Client: This peptidase site is rich in aromatic side chains, with polar groups around the edge. How does a minibinder cover so much greasy surface while accommodating that rim?

The target: MMKLNNGGKLPNKFKIANQEITVIIEDSLPNNDYGYFCDATNTIKLARTVKSEYEGNVSMSDEQLRNTFYHELFHVFQFYYNNEFNEIQAQVYANFMCEFIETTEEPF

The starting binder: MEFKMNEEEQEAALAFLKIFKQIFKSMAEDEEEKEEIEEYFDEVIEEVKEDPSSVREVMMVFFLIYEEIFN

Modelled complex:
């Protein structure tokens, strides 16, 4: 198992397409979202907790935060380079990135 | 490496590669570099279309994007 804090921290900002993107982890987000990208502010927000109907507030694992980050990162790519959002693509991208990171712990 | 893409993953991978092509072209210094990038990605796209086990090529592109963003 690879933890985000041990295998690499999420960036708090980065640049792409000459845009500075900010990454913020908040306690919770509107609409009980796991995360979102706001193009008006160039900000990715990730939720530390979400509400479960049966579990109360559920704390997101480092693995879930990483998955959510790559999901929203792909929306940044879509926004600036394709002007189109697609949730299936973003989730497949997130799953591939997380799987790649987890499976490349050993050097080639 | 026994990782293989199903049809939905393959379609998504092709969409990734098209977007990533544009990202790398936008960072190109001149039109010659843009053409080289276009040609490279078109070859990778065709390889992915023909072989769903070509996930290694997709992951290498993901790695390159990751390095560009975080370095």
């Amino acid at each position: 198992m690879m933890k985000l804090n041990n295998g690499g921290k999420l960036p708090n900002k980065f640049k792409i397409a000459n845009q500075e993107i900010t990454v913020i982890i908040e306690d919770s987000l509107p609409n009980n979202d796991y995360g979102y990208f706001c193009d008006a502010t160039n900000t990715i927000k990730l939720a530390r907790t979400v509400k479960s109907e049966y579990e109360g507030n559920v704390s997101m694992s480092d693995e879930q935060l990483r998955n959510t980050f790559y999901h929203e990162l792909f929306h940044v790519f879509q926004f600036y380079y394709n002007n189109e959002f697609n949730e299936i693509q973003a989730q497949v991208y997130a799953n591939f990135m997380c799987e790649f990171i987890e499976t490349t712990e050993e050097p080639f | 490496m026994e990782f293989k893409m199903n049809e939905e993953e393959q379609e998504a991978a092709l969409a990734f590669l098209k977007i990533f092509k544009q990202i790398f072209k936008s960072m190109a210094e001149d039109e010659e570099e843009k053409e080289e990038i276009e040609e490279y990605f078109d070859e990778v796209i065709e390889e992915v279309k023909e072989d769903p086990s070509s996930v290694r090529e997709v992951m290498m592109v993901f790695f390159l994007i990751y390095e560009e963003i975080f370095n």

Consultant: It lays its first and third helices across the site. All structures and binding outcomes here are computed predictions, not measurements.

Client: Take binder Q to K at position 22 and S to D at position 26. Both first-helix residues touch target Y81, the serine through a hydrogen bond. How do you rate this mutant?

Consultant: Beneficial, the predictions say, so it becomes the parent sequence. K22 hydrogen-bonds to target N82 and the Y81 backbone, while D26 keeps the serine's bond. The added rim bonds may explain the gain.

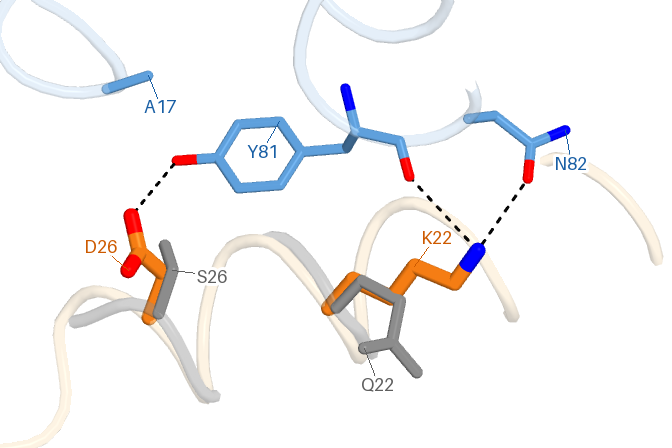
Positions 22 (Q to K) and 26 (S to D) near target Y81 and N82, with old side chains gray, new ones orange and target residues blue. These views use one predicted model apiece and draw its polar contacts as dashes; the text counts only contacts that most of the models share.

Client: If I introduce M to W at position 59 and Y to A at position 66, does binding go down? In the third helix, M59 touches target F96 and F100, and Y66 meets target Y70, M97 and F108.

Consultant: No, predicted binding holds steady, and the parent stays. W59 keeps both partners, while A66 only grazes target M97, suggesting the tyrosine is dispensable.

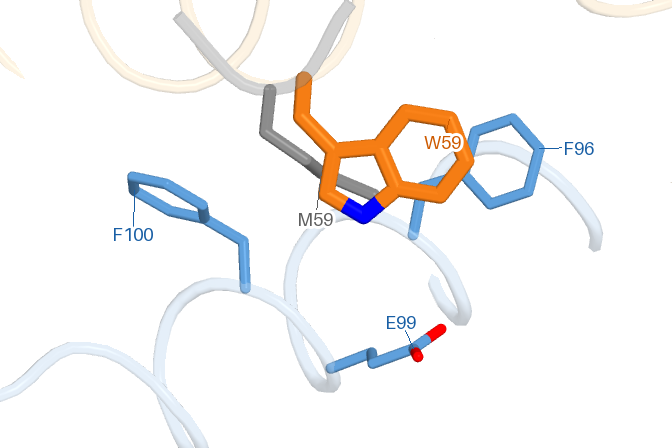
M to W at position 59, beside target F96, E99 and F100.

Client: Would E to S at position 9 with F to T at position 20 bind less well? E9 touches target V92 and F96; F20 meets target F74, F77 and Y93.

Consultant: Yes, less well in the prediction. Neither replacement keeps a stable contact, probably for lack of reach, though either could cause the loss.

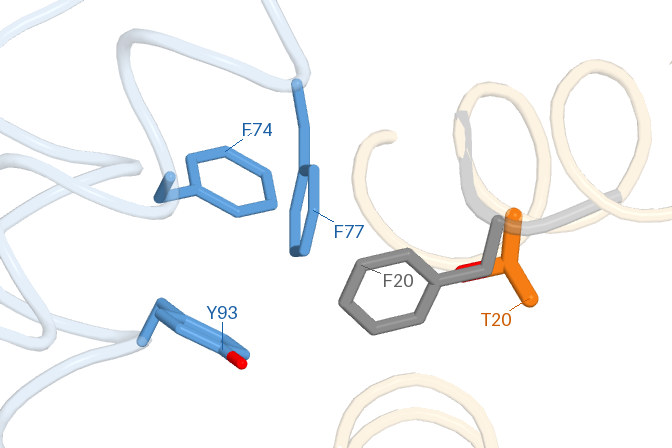
F to T at position 20, beside target F74, F77 and Y93.

Client: Rate E to Y at position 9 with I to T at position 19. E9 meets target V92 and F96; I19, in the first helix, rests against target F74, F77 and N82.

Consultant: Predicted to be harmful. Y9 retains only target F96. T19 keeps target F74 and hydrogen-bonds to N82 but loses F77, perhaps a poor trade for hydrophobic packing.

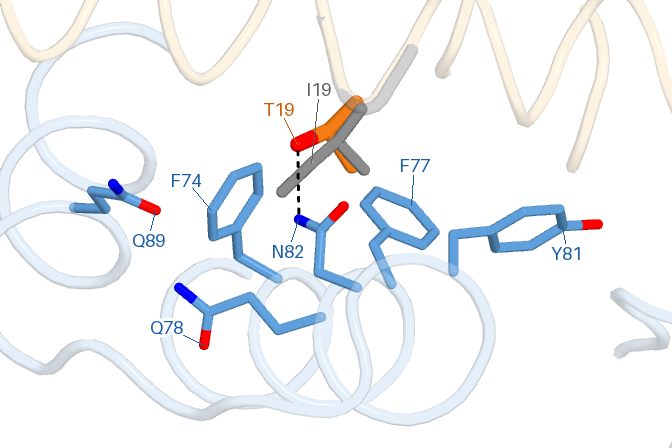
I to T at position 19, beside target F74, F77 and N82.

Client: Does binding drop with E to D at position 8 and I to A at position 19? E8 touches target I88, and I19 the same trio.

Consultant: Yes, predicted binding drops sharply, with no reliable placement of the binder. Alanine may leave the target's aromatics uncovered, though the aspartate could contribute.

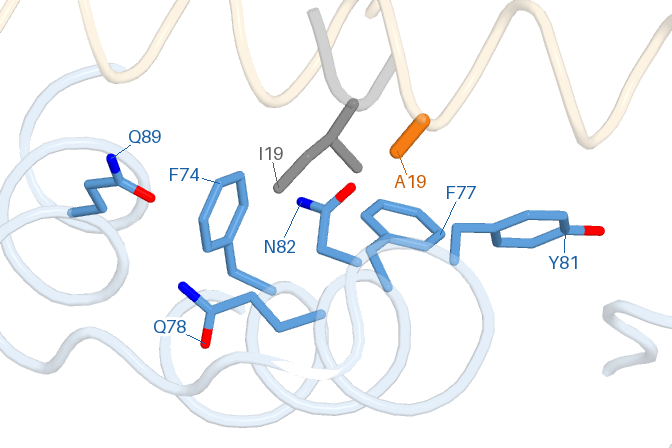
I to A at position 19, near target F74, F77 and N82.

Client: Would E to Q at position 8 with Y to K at position 66 bind less well? E8 meets target I88, and Y66 target Y70, M97 and F108.

Consultant: No, it is expected to bind about as well, so the parent stands. Q8 keeps target I88, and K66 only target F108. Apparently neither the acid nor the ring is essential.

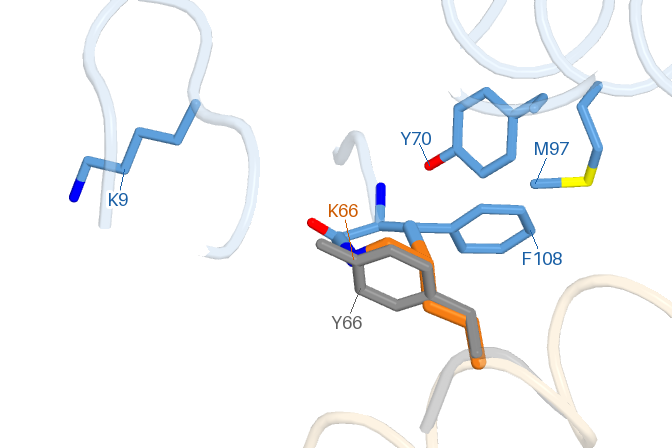
Y to K at position 66, beside target Y70, M97 and F108.

Client: Rate F to W at position 20 with F to R at position 63. F20 lies against target F74, F77 and Y93, and F63 against target F108.

Consultant: Harmful, as modelled. W20 loses target F74, and R63 shifts to target F100. The larger ring may fit poorly, or the charge may suit this greasy patch badly.

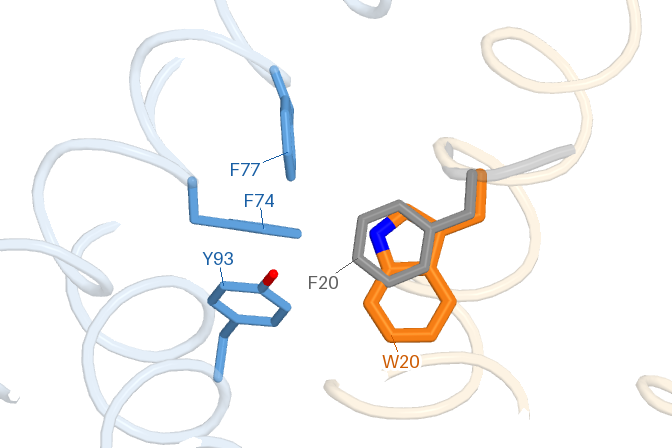
F to W at position 20, near target F74, F77 and Y93.

Client: Does binding fall with F to W at position 16 and Y to E at position 66? F16 contacts target F74, V92 and Y93; Y66 still meets target Y70, M97 and F108.

Consultant: No, computed binding holds, and the parent is unchanged. W16 adds target F96 and a hydrogen bond to the Q89 backbone; E66 hydrogen-bonds to target Y70. These contacts don't explain the lack of gain.

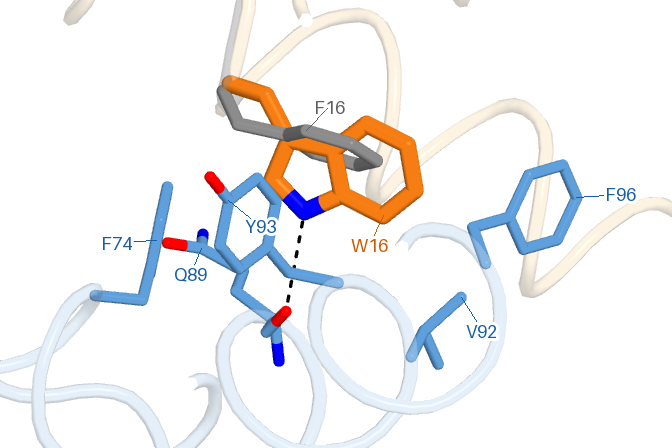
F to W at position 16, among target F74, Q89, V92, Y93 and F96.

Client: Would E to I at position 8, beside target I88, with I to W at position 19, against target F74, F77 and N82, bind less well?

Consultant: Yes, far less well by prediction, and no dependable complex emerges. Tryptophan may be too bulky here, although its effect isn't isolated.

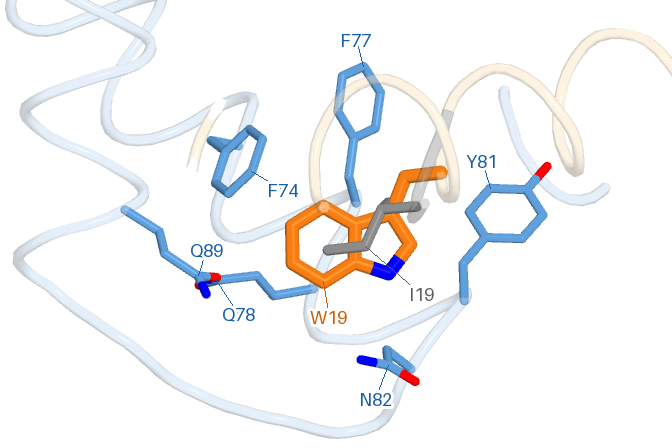
I to W at position 19, beside target F74, F77 and N82.

Client: Rate I to N at position 19 with K to R at position 22. I19 covers target F74, F77 and N82; K22 bonds to target Y81 and N82.

Consultant: Very harmful, by prediction, leaving the binder's position uncertain. Polar asparagine probably suits the aromatics poorly, and arginine might disturb the rim bonds.

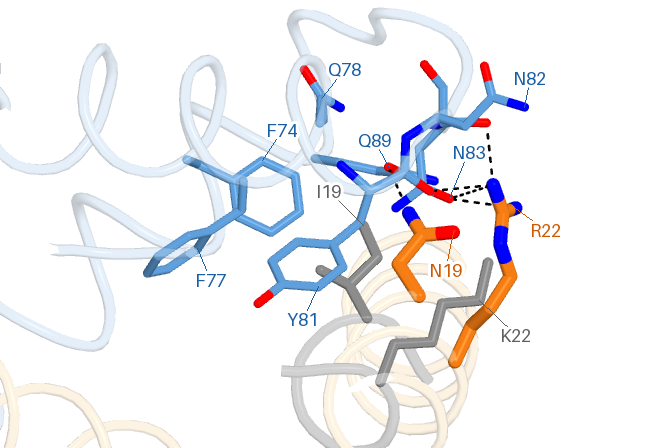
Positions 19 (I to N) and 22 (K to R), near target F74, F77, Y81 and N82.

Client: Does binding go down with F to M at position 62 and I to T at position 65? In the third helix, F62 meets target Y93, F96 and M97, while I65 just brushes target Y93.

Consultant: No, predicted binding rises greatly, making this the parent sequence. M62 keeps those partners, T65 has no lasting contact, and binder V55 and V58 now reach target F96. Flexible methionine may let the helix settle better, but the mutations' effects can't be separated.

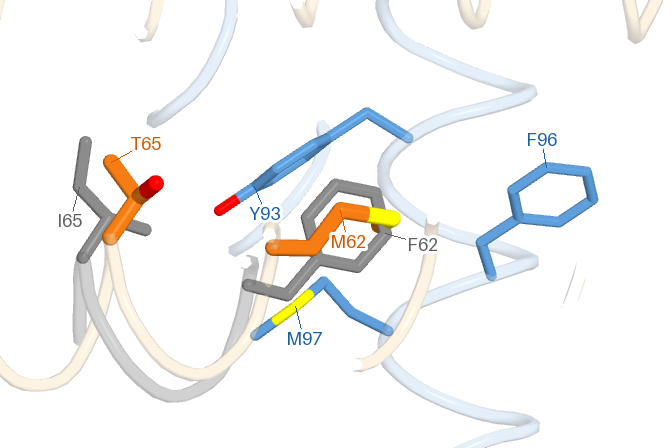
Positions 62 (F to M) and 65 (I to T), near target Y93, F96 and M97.

Client: Would A to H at position 15 with R to F at position 56 bind less well? A15 touches target Q89; R56 lies on target F100 and hydrogen-bonds to T103.

Consultant: No, about as well in the model; neither is kept. H15 retains target Q89, and F56 target F100. Aromatic packing may offset the lost hydrogen bond.

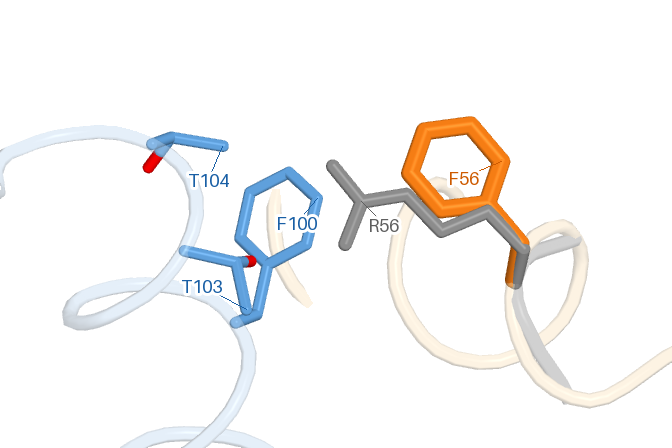
R to F at position 56, beside target F100, T103 and T104.

Client: Rate F to I at both positions 16 and 70. F16 now touches target F74, V92, Y93 and F96; F70, near the binder's end, meets target P11, F14 and L73.

Consultant: Predicted to be beneficial, so both join the parent sequence. I16 trades target F96 for Q89, and I70 keeps target P11 and F14. Smaller hydrophobic residues may fit more easily, though the contacts offer no clear explanation.

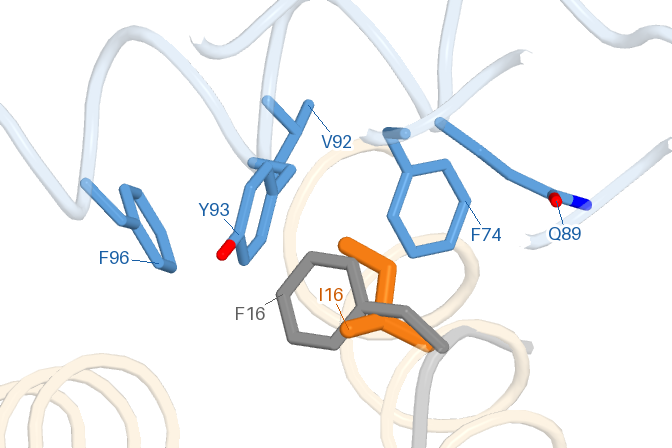
F to I at position 16, among target F74, Q89, V92, Y93 and F96.

Client: Does binding drop with I to S at position 23 and I to Y at position 70? I23 touches target F77 and Y81, and I70 target P11 and F14.

Consultant: Yes, computed binding falls steeply. S23 keeps its neighbours but offers less nonpolar surface. Binder Y70 meets target M1, L10 and P11 and bonds to the K9 backbone. That may shift the binder, since its hydrogen bonds to target N82 and T103 disappear.

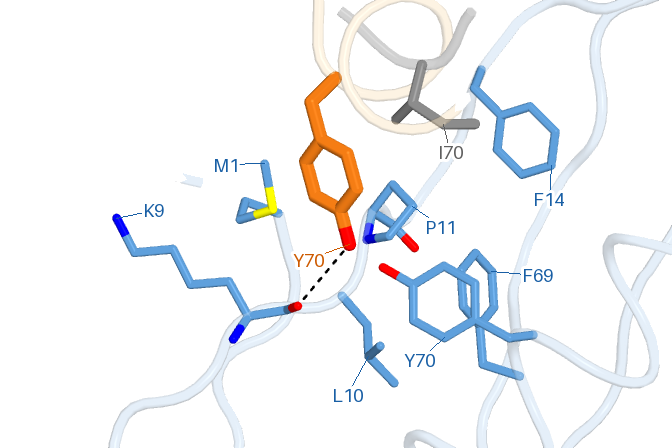
I to Y at position 70, near target M1, K9, L10, P11 and F14.

Client: Would F to A at position 20 with M to K at position 59 bind less well? F20 now touches target F77 and Y93, and M59 target F96, E99 and F100.

Consultant: No, about as well by prediction, and the parent stays. A20 loses contact, while K59 keeps its partners and forms a salt bridge with target E99. Either that compensates, or F20 matters little in this parent.

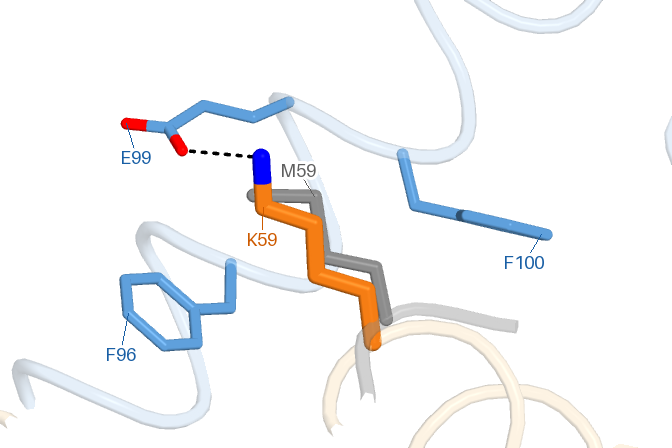
M to K at position 59, beside target F96, E99 and F100.

Client: Rate I to P at position 19 with V to A at position 58. I19 still meets target F74, F77 and N82, and V58 touches target F96.

Consultant: Very harmful, as predicted, with no trustworthy bound arrangement. Proline probably distorts the first helix while removing isoleucine's packing, and alanine may add to the loss.

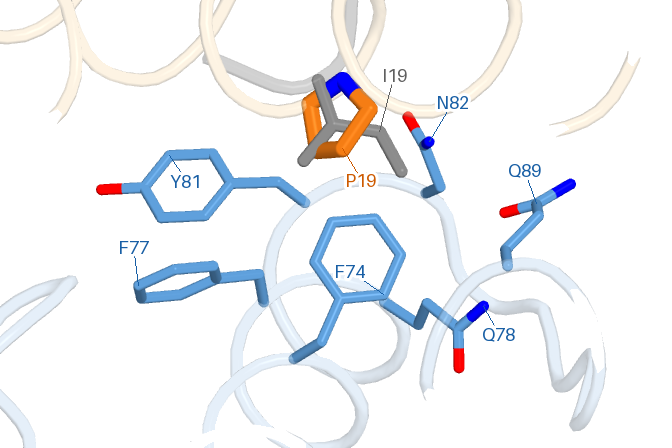
I to P at position 19, near target F74, F77 and N82.

Client: Which design comes out best?

Consultant: The one carrying I16, K22, D26, M62, T65 and I70. It has a confidently modelled interface and is predicted to bind far better than the start.

Its sequence: MEFKMNEEEQEAALAILKIFKKIFKDMAEDEEEKEEIEEYFDEVIEEVKEDPSSVREVMMVMFLTYEEIIN

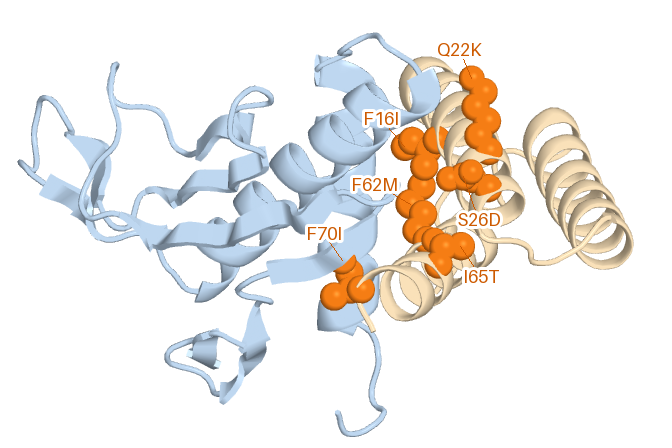
The final complex, with the target pale blue, the binder pale orange and side chains that differ from the start as orange spheres.

Client: So what does this target want from a binder?

Consultant: The predictions favor medium-sized hydrophobic side chains against its aromatics: binder I16, I19 and I23 along target F74, F77 and Y81, M62 against target Y93 and F96, and I70 by target P11 and F14. At the rim, they favor hydrogen-bonding residues, with K22 and D26 engaging target Y81 and K22 also reaching target N82. Binder positions 15, 56, 59 and especially 66 appear tolerant.

Because the mutations come in pairs, individual roles remain inferences. The strongest is to keep I19, since every mutant making it smaller, bulkier, polar or helix-breaking has weaker predicted binding. The predictions also discourage pairing binder S23 with Y70, S9 with T20, or W20 with R63, and they show no gain from the mutants that introduce tryptophan.